# A helical minibinder against a glutathione S-transferase C-terminal domain

The target, a glutathione S-transferase C-terminal domain-containing protein from Gammaproteobacteria: MAFSQTDPNNYLHSQSANALPEMLAMITQFDTEFKGLLERYRCAKRYHEPTLTTDRQACEQYISKLELRLIQHQYLISNHPSLADLALMPFIRQFARVERQWYLQAPYPKLRQWLNHYLQSKMFTKVMAQYPLWLETKQDYIFGHGQ

The starting binder, 94 residues long: MSEEEEEEIFDLETELIRGFNGAFRAADKKDPKLGEEIKRILYNAIYVLLDIKENVDEWIDEIFEEAKGKSEEEQLEIILKRVAEYREKLKKSQ

The predicted pose of the binder on its target:
Amino acid sequence: MAFSQTDPNNYLHSQSANALPEMLAMITQFDTEFKGLLERYRCAKRYHEPTLTTDRQACEQYISKLELRLIQHQYLISNHPSLADLALMPFIRQFARVERQWYLQAPYPKLRQWLNHYLQSKMFTKVMAQYPLWLETKQDYIFGHGQ
Amino acid sequence: MSEEEEEEIFDLETELIRGFNGAFRAADKKDPKLGEEIKRILYNAIYVLLDIKENVDEWIDEIFEEAKGKSEEEQLEIILKRVAEYREKLKKSQ
């Protein structure tokens, strides 16, 4: 469909002056603060630490903010996917796997829907991307701009 | 790691690289420092996705050093190669 176009999803949201700074601030907060909290939560589960619930609750301060955003729009910044969605998805994937049964029943239904969207989109990406992406996408990307 | 999980990670990795590549190109045209910041975000997202255990800054800096002075196409090849090598290393350590 649109994967051969340069920046086909407008991941930077260049039409909005505030969207990119908001994306970068959110991403920085996750890369610097949430990452450490998530590692602590994962370790508490792996090693059966008595702090498991407290460590999860620390993560939930960030998780609940994502849920609130996803109540307002389909993606983290707007109704369209952005850089923030791509950058945060790996963190949320890890979070969702620590206590799977708890996560499935936790009060974050929009977050679950959002993550499932990315996990399930692989059917289209798999058809388009597996071998042609390695070589042909590079060539399509170069030559496609000449059109 | 199961075969199904490996495939999921590969598909998500591909999605990240394609999405960021478009974003990087647009950002770099405006401001090369922004383009570099977006590349660091991509490499960190891949680092998290692959659950890499090495030091994150060192892992990212090695990619930047290898990619220095290379075309955009060559930089993409470097990233894909580094990811494949890390997956191979994990298989041997298990």
């Amino acid at each position: 469909m649109a994967f051969s176009q340069t920046d086909p999803n407008n991941y930077l949201h260049s039409q909005s002056a505030n969207a990119l700074p908001e994306m970068l601030a959110m991403i920085t907060q996750f890369d610097t603060e949430f990452k450490g909290l998530l590692e602590r939560y994962r370790c508490a589960k792996r090693y059966h630490e008595p702090t498991l619930t407290t460590d999860r609750q620390a993560c939930e301060q960030y998780i609940s903010k994502l849920e609130l955003r996803l109540i307002q729009h389909q993606y983290l910044i707007s109704n369209h996917p952005s850089l923030a969605d791509l950058a945060l998805m790996p963190f949320i994937r890890q979070f969702a796997r620590v206590e799977r049964q708890w996560y499935l029943q936790a009060p974050y239904p929009k977050l679950r829907q959002w993550l499932n969207h990315y996990l399930q989109s692989k059917m289209f990406t798999k058809v388009m991307a597996q071998y042609p992406l390695w070589l042909e996408t590079k060539q399509d990307y170069i030559f496609g701009h000449g059109q | 790691m199961s075969e199904e999980e490996e495939e999921e990670i590969f598909d998500l990795e591909t999605e990240l690289i394609r999405g960021f590549n478009g974003a990087f190109r647009a950002a770099d045209k405006k401001d090369p420092k922004l383009g570099e910041e977006i590349k660091r975000i991509l490499y960190n997202a891949i680092y998290v996705l692959l659950d890499i255990k090495e030091n994150v800054d060192e892992w990212i800096d090695e990619i930047f050093e290898e990619a220095k002075g290379k075309s955009e196409e060559e930089q993409l090849e470097i990233i894909l190669k580094r990811v494949a090598e890390y997956r191979e290393k994990l298989k041997k350590s298990q």

The site was mostly helical, with a hydrophobic stretch (target Leu83, Leu86, Ala87, Met89 and Pro90) and charged residues including Asp31, Arg42, Arg93 and Arg97. The binder approached it mainly through helices 1 and 2. All structures and outcomes here were predicted, and none was measured.

## Helix 1 and its neighbors

The first candidate combined A23P, A27G, D51S and E77K. Binder Ala23 had rested on target Leu12, which Ala27 grazed, while Asp51 and Glu77 had formed salt bridges with target Arg42 and Lys138. The modelled interface deteriorated sharply, leaving no reliable pose. Proline and glycine both tend to destabilize helices, though the removed charges may also have mattered.

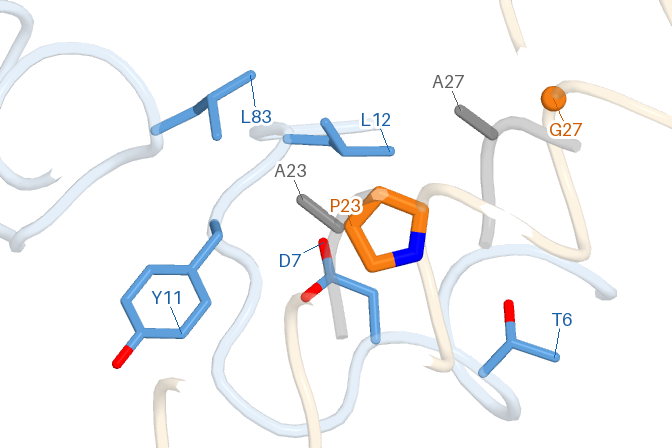
A23P and A27G near target Tyr11, Leu12 and Leu83, with old side chains gray, new ones orange and target residues blue. In every panel, a dashed line is a polar contact in that particular model; some don't hold up in repeat predictions, and the text doesn't count them.

F20S, L34F, N44H and E77K came next. Binder Phe20 had lain against target Leu83, Leu86 and Ala87, and Leu34 against Leu20; Asn44 had hydrogen-bonded to Asp31 and Lys35, and Glu77 had paired with Lys138. This candidate underperformed badly in silico and could not be placed with confidence. Trading a phenyl ring for a small polar group on a hydrophobic surface was a plausible cause, but was not isolated.

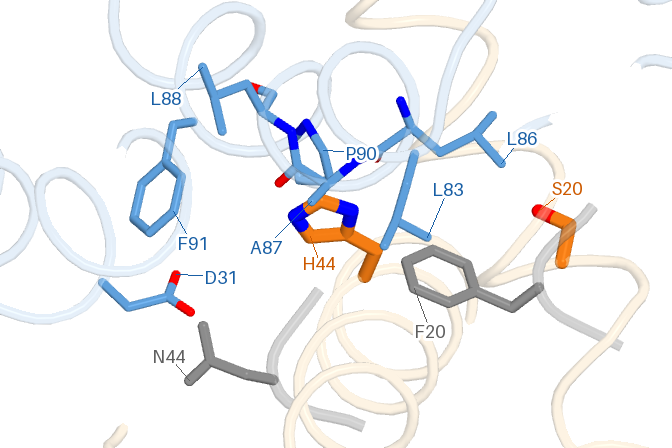
N44H and F20S overlaid on the earlier pose, near target Asp31, Leu83, Leu86 and Ala87.

R18Q changed a helix 1 arginine that had no lasting target contact. It was predicted to boost binding and gave the best design so far. Gln18 only brushed target Val127, Tyr131 and Trp134, but binder Phe10 now met Phe124, Thr14 met Met123, and Glu15 hydrogen-bonded to Ser121. Removing a long, charged side chain may have let the helix settle closer.

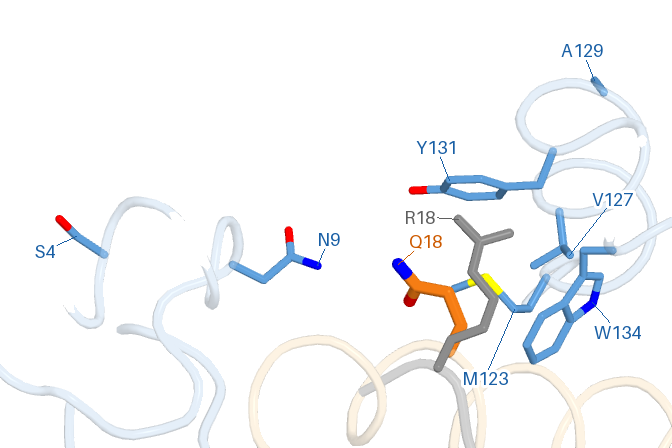
R18Q near target Val127, Tyr131 and Trp134.

## Around target Arg93 and Phe124

With Gln18 carried forward, L50F enlarged a helix 2 leucine that did not steadily touch the target. The result was expected to be a weaker binder. Phe50 made no steady contact either, yet binder Phe10 and Asp11 lost contacts with target Phe124. The ring may have disturbed the binder's own packing.

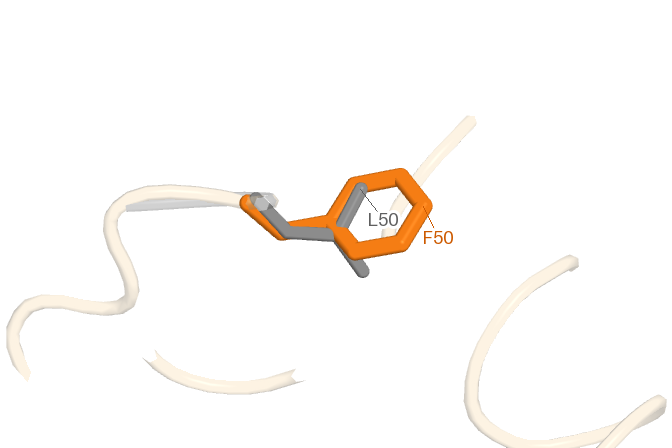
L50F, with no target residue close enough to draw.

I9L altered a binder isoleucine lying against target Arg93. It was predicted to be tolerated, without benefit, and was not kept. Leu9 occupied the same spot, suggesting that either isomer could cover the arginine's aliphatic stem.

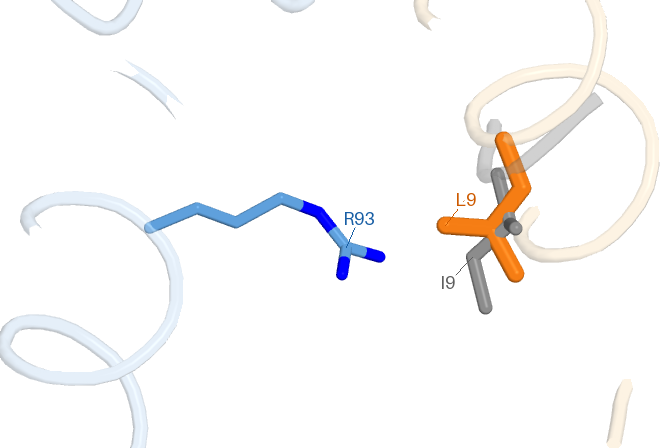
I9L beside target Arg93.

The next candidate carried E7K, D11A, E37R and L80Q. Binder Glu7 had lacked a steady partner, Asp11 had touched target Lys122 and hydrogen-bonded to the Phe124 backbone, Glu37 had lain on Leu24, and Leu80 had skimmed Thr137 and Lys138. The modelled interface improved, making this the best design so far.

In a shifted pose, Lys7 reached target Met128, Ala11 sat on Phe124, and Gln80 grazed Val127 and Gln130. Arg37 kept the Leu24 contact and added a hydrogen bond to Thr28. Some packing was lost, including binder Phe10 on target Phe124. A small nonpolar residue against the ring and arginine's longer reach could both have helped, but the credit belonged to the set.

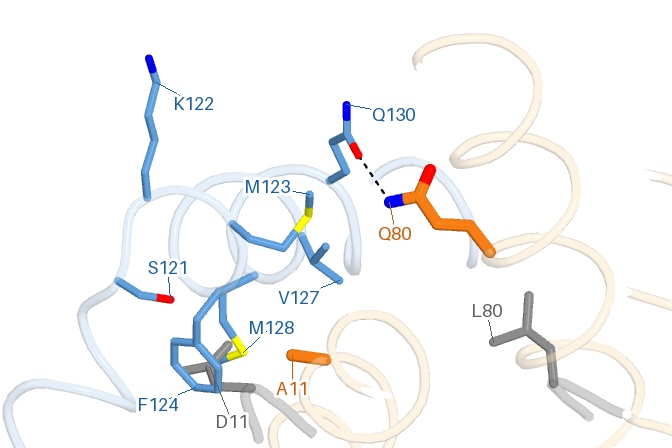
D11A and L80Q near target Lys122, Phe124, Val127 and Gln130.

## Helix 1 along the target surface

F10L, A11N, E15A and A23I were applied to this updated design. Binder Phe10 had touched target Val127, Ala11 had touched Phe124, and Ala23 had touched Leu12; Glu15 had lain on Tyr118 and Met123 while hydrogen-bonding to Ser121. Predicted binding diminished greatly. The pose moved: Leu10 lost contact, Asn11 hydrogen-bonded to the target Leu119 backbone, Ala15 met Phe124, and Ile23 met Tyr11 and Leu12. Binder Phe20 left target Ala87, so bulkier residues at 11 and 23 may have displaced the helix.

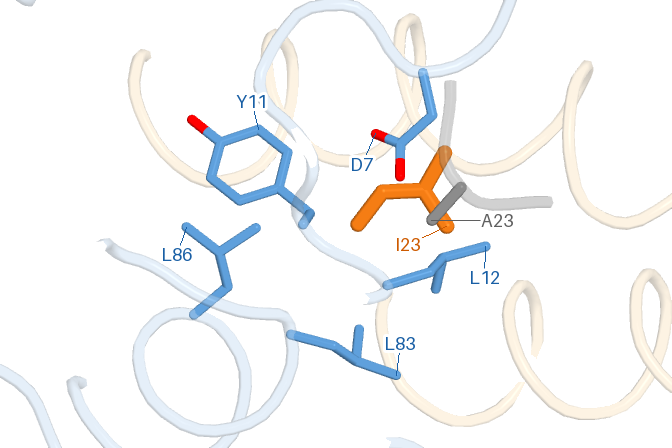
A23I near target Tyr11, Leu12 and Leu86.

Another candidate joined A11S, G22D, R37K and Q80M. Binder Ala11 had rested on target Phe124, and Arg37 had engaged Leu24 and Thr28; Gly22 had been just within reach of Asp7 and Pro8, and Gln80 of Val127 and Gln130. The combination was predicted to be severely damaging. In the altered pose, Asp22 met target Pro8 and Met80 met Trp134, but Ser11 only skimmed Phe124, and Lys37 hardly reached Leu24 and lacked the Thr28 bond. Those loosened contacts perhaps outweighed the gains.

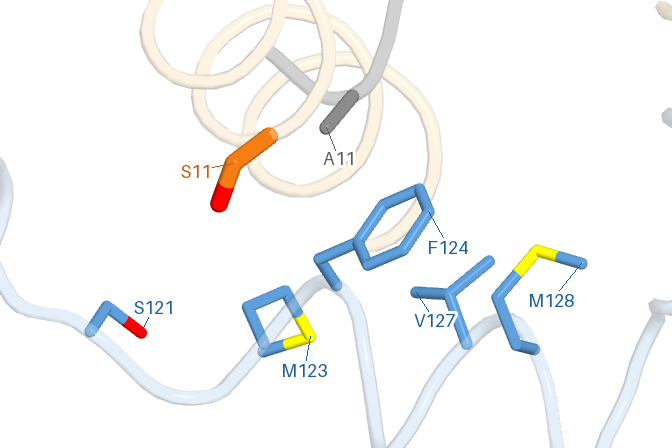
A11S near target Ser121, Met123 and Phe124.

E15I replaced the binder glutamate that contacted target Tyr118, Met123 and Ser121. The candidate performed about equally in silico and was set aside. Ile15 lay against target Met123 and Phe124, so hydrophobic packing apparently made up for the missing Ser121 hydrogen bond.

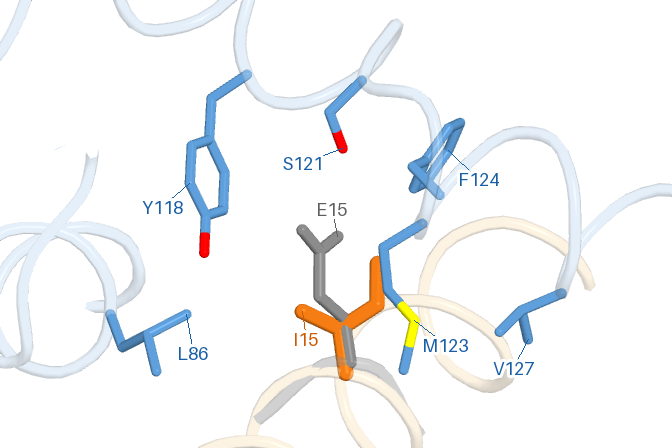
E15I near target Tyr118, Ser121, Met123 and Phe124.

N21L changed a helix 1 asparagine that by then had no steady target partner. Predicted binding was essentially unchanged, and Asn21 stayed. Leu21 found no partner either, and new contacts elsewhere, including binder Gln80 with target Trp134, brought no evident advantage.

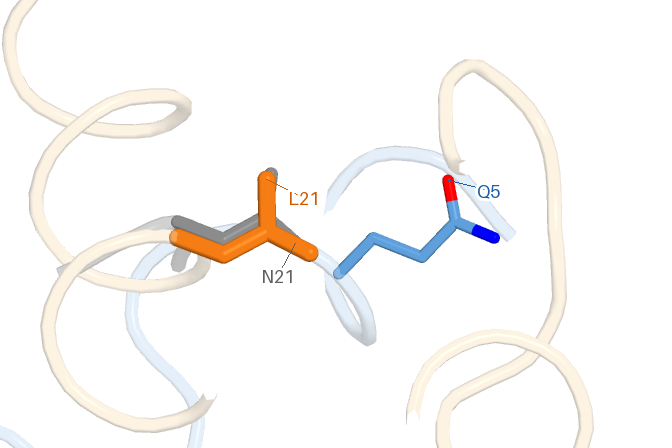
N21L near target Gln5.

## Helix 2 and the following loop

I41V shortened the binder side chain resting on target Ile27. This candidate underperformed in silico. Val41 still touched Ile27, but the pose shifted and binder Phe20 lost target Ala87. Isoleucine's extra carbon probably helped set the spacing between the proteins.

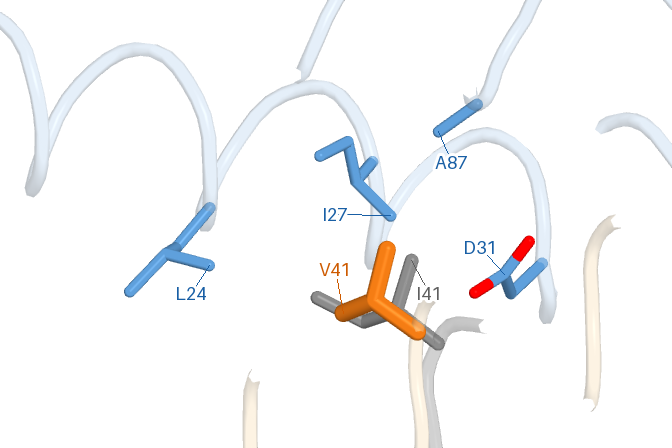
I41V near target Leu24, Ile27 and Ala87.

A11G, A45K, V48I and D51S were tried together. Binder Ala11 had touched target Phe124, Ala45 had brushed Ala87 and Pro90, and Asp51 had paired with Arg42. Val48 had nestled against Pro90, Phe91 and Gln94, with a backbone hydrogen bond to Gln94. The modelled interface deteriorated. Ile48 preserved those contacts, and Lys45 gained packing on target Ala87 and a salt bridge to Asp31. However, Gly11 scarcely reached Phe124 and Ser51 gave up the Arg42 salt bridge, losses that may have cost more.

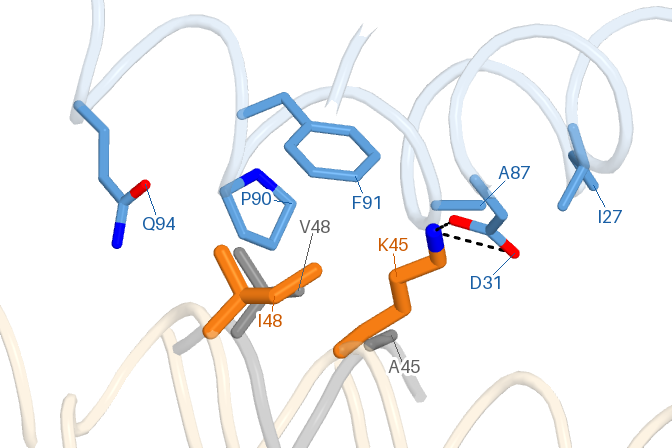
V48I and A45K near target Asp31, Ala87, Pro90, Phe91 and Gln94.

## Charged and hydrophobic contacts across the helices

A further candidate had E5Q, F10L, E15D and E88D. Binder Glu5 had formed salt bridges with target Arg93 and Arg97, Phe10 had touched Val127, Glu15 had engaged Tyr118, Ser121 and Met123, and Glu88 had grazed Lys138. It was expected to be a far weaker binder. The pose changed, and none of the new residues held a steady contact. Neutralizing Glu5 and shortening the others likely removed both attraction and reach.

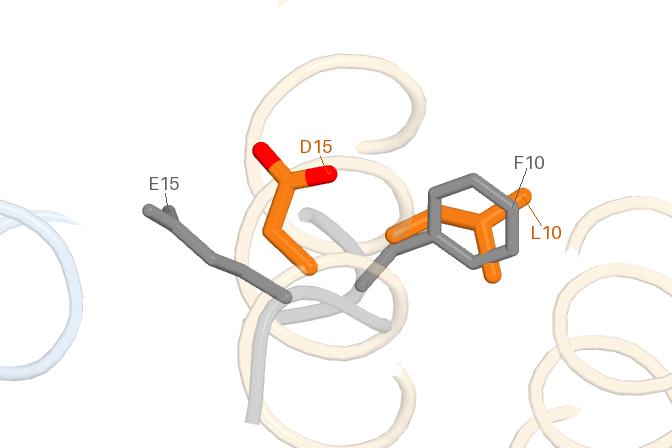
E15D and F10L, with the old binder overlaid on the new pose and no target residue close enough to draw.

A23N, R25L, I38V and L49K followed. Binder Ala23, Ile38 and Leu49 had lain on target Leu12, Leu83 and Pro90, respectively, while Arg25 had brushed Gln5. These substitutions were predicted to be highly damaging, and no dependable pose emerged. Putting polar groups on hydrophobic partners may have been responsible, especially with Lys49 near the positive target Arg93.

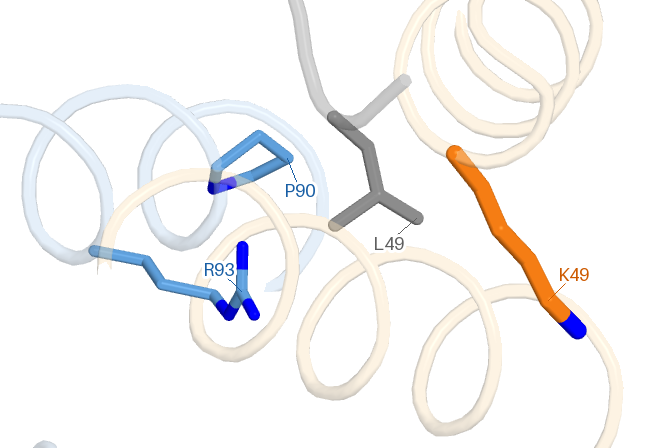
L49K overlaid on the earlier pose, near target Pro90 and Arg93.

E6I, F10L, G19D and R37M formed another set. Binder Glu6 had been without a steady contact, Phe10 had touched target Val127, Gly19 had skimmed Tyr11 and Leu86, and Arg37 had engaged Leu24 and Thr28. The modelled interface deteriorated markedly. In a shifted pose, Ile6 and Leu10 had no steady partners, and Met37 kept target Leu24 but lost the Thr28 bond. Asp19 hydrogen-bonded to target Tyr11 and pressed on Leu86, where its bulk and charge may have fitted poorly.

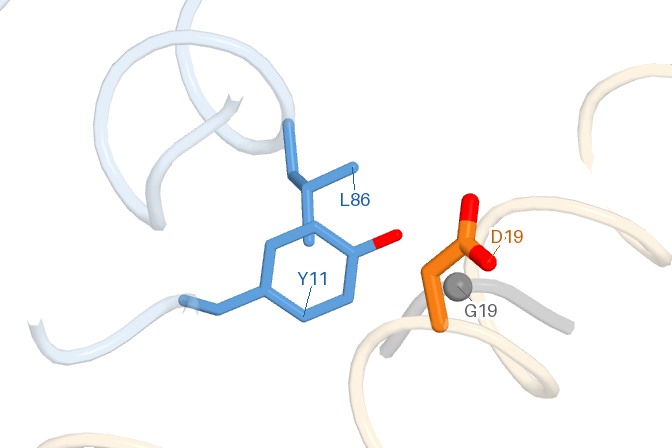
G19D beside target Tyr11 and Leu86.

## The whole interface

The best design overall carried E7K, D11A, R18Q, E37R and L80Q. It far outperformed the start in silico, with a confidently predicted interface.

Its sequence: MSEEEEKEIFALETELIQGFNGAFRAADKKDPKLGERIKRILYNAIYVLLDIKENVDEWIDEIFEEAKGKSEEEQLEIIQKRVAEYREKLKKSQ

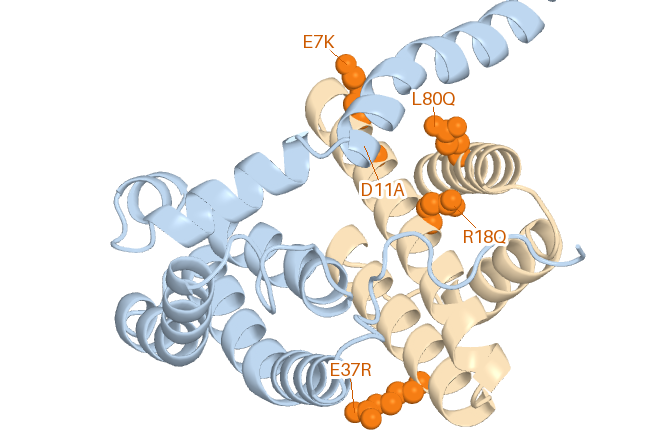
The final complex, with the target pale blue, the binder pale orange and the substituted side chains as orange spheres.

The predictions favored a hydrophobic center: binder Leu12, Leu16, Phe20 and Ile38 over target Leu83, Leu86, Ala87 and Met89, with Val48 and Leu49 at Pro90 and Ile41 at Ile27. Polar partners surrounded it: binder Glu5 and Glu8 for target Arg93, Asp51 for Arg42, Asn44 for Asp31 and Lys35, and Arg37 for Thr28. Near target Phe124 and Val127, the favored arrangement had a small Ala11 and an aromatic Phe10.

Single substitutions gave the clearest guidance. Predicted binding favored glutamine over arginine at binder position 18, isoleucine over valine at 41, and leucine over phenylalanine at 50, while tolerating Leu9, Ile15 and Leu21. With less certainty, since they came in groups, the predictions argued against shrinking Phe10 or Phe20, enlarging Gly19 or Ala23, putting polar side chains on hydrophobic target patches, and removing the acids that faced the target's arginines.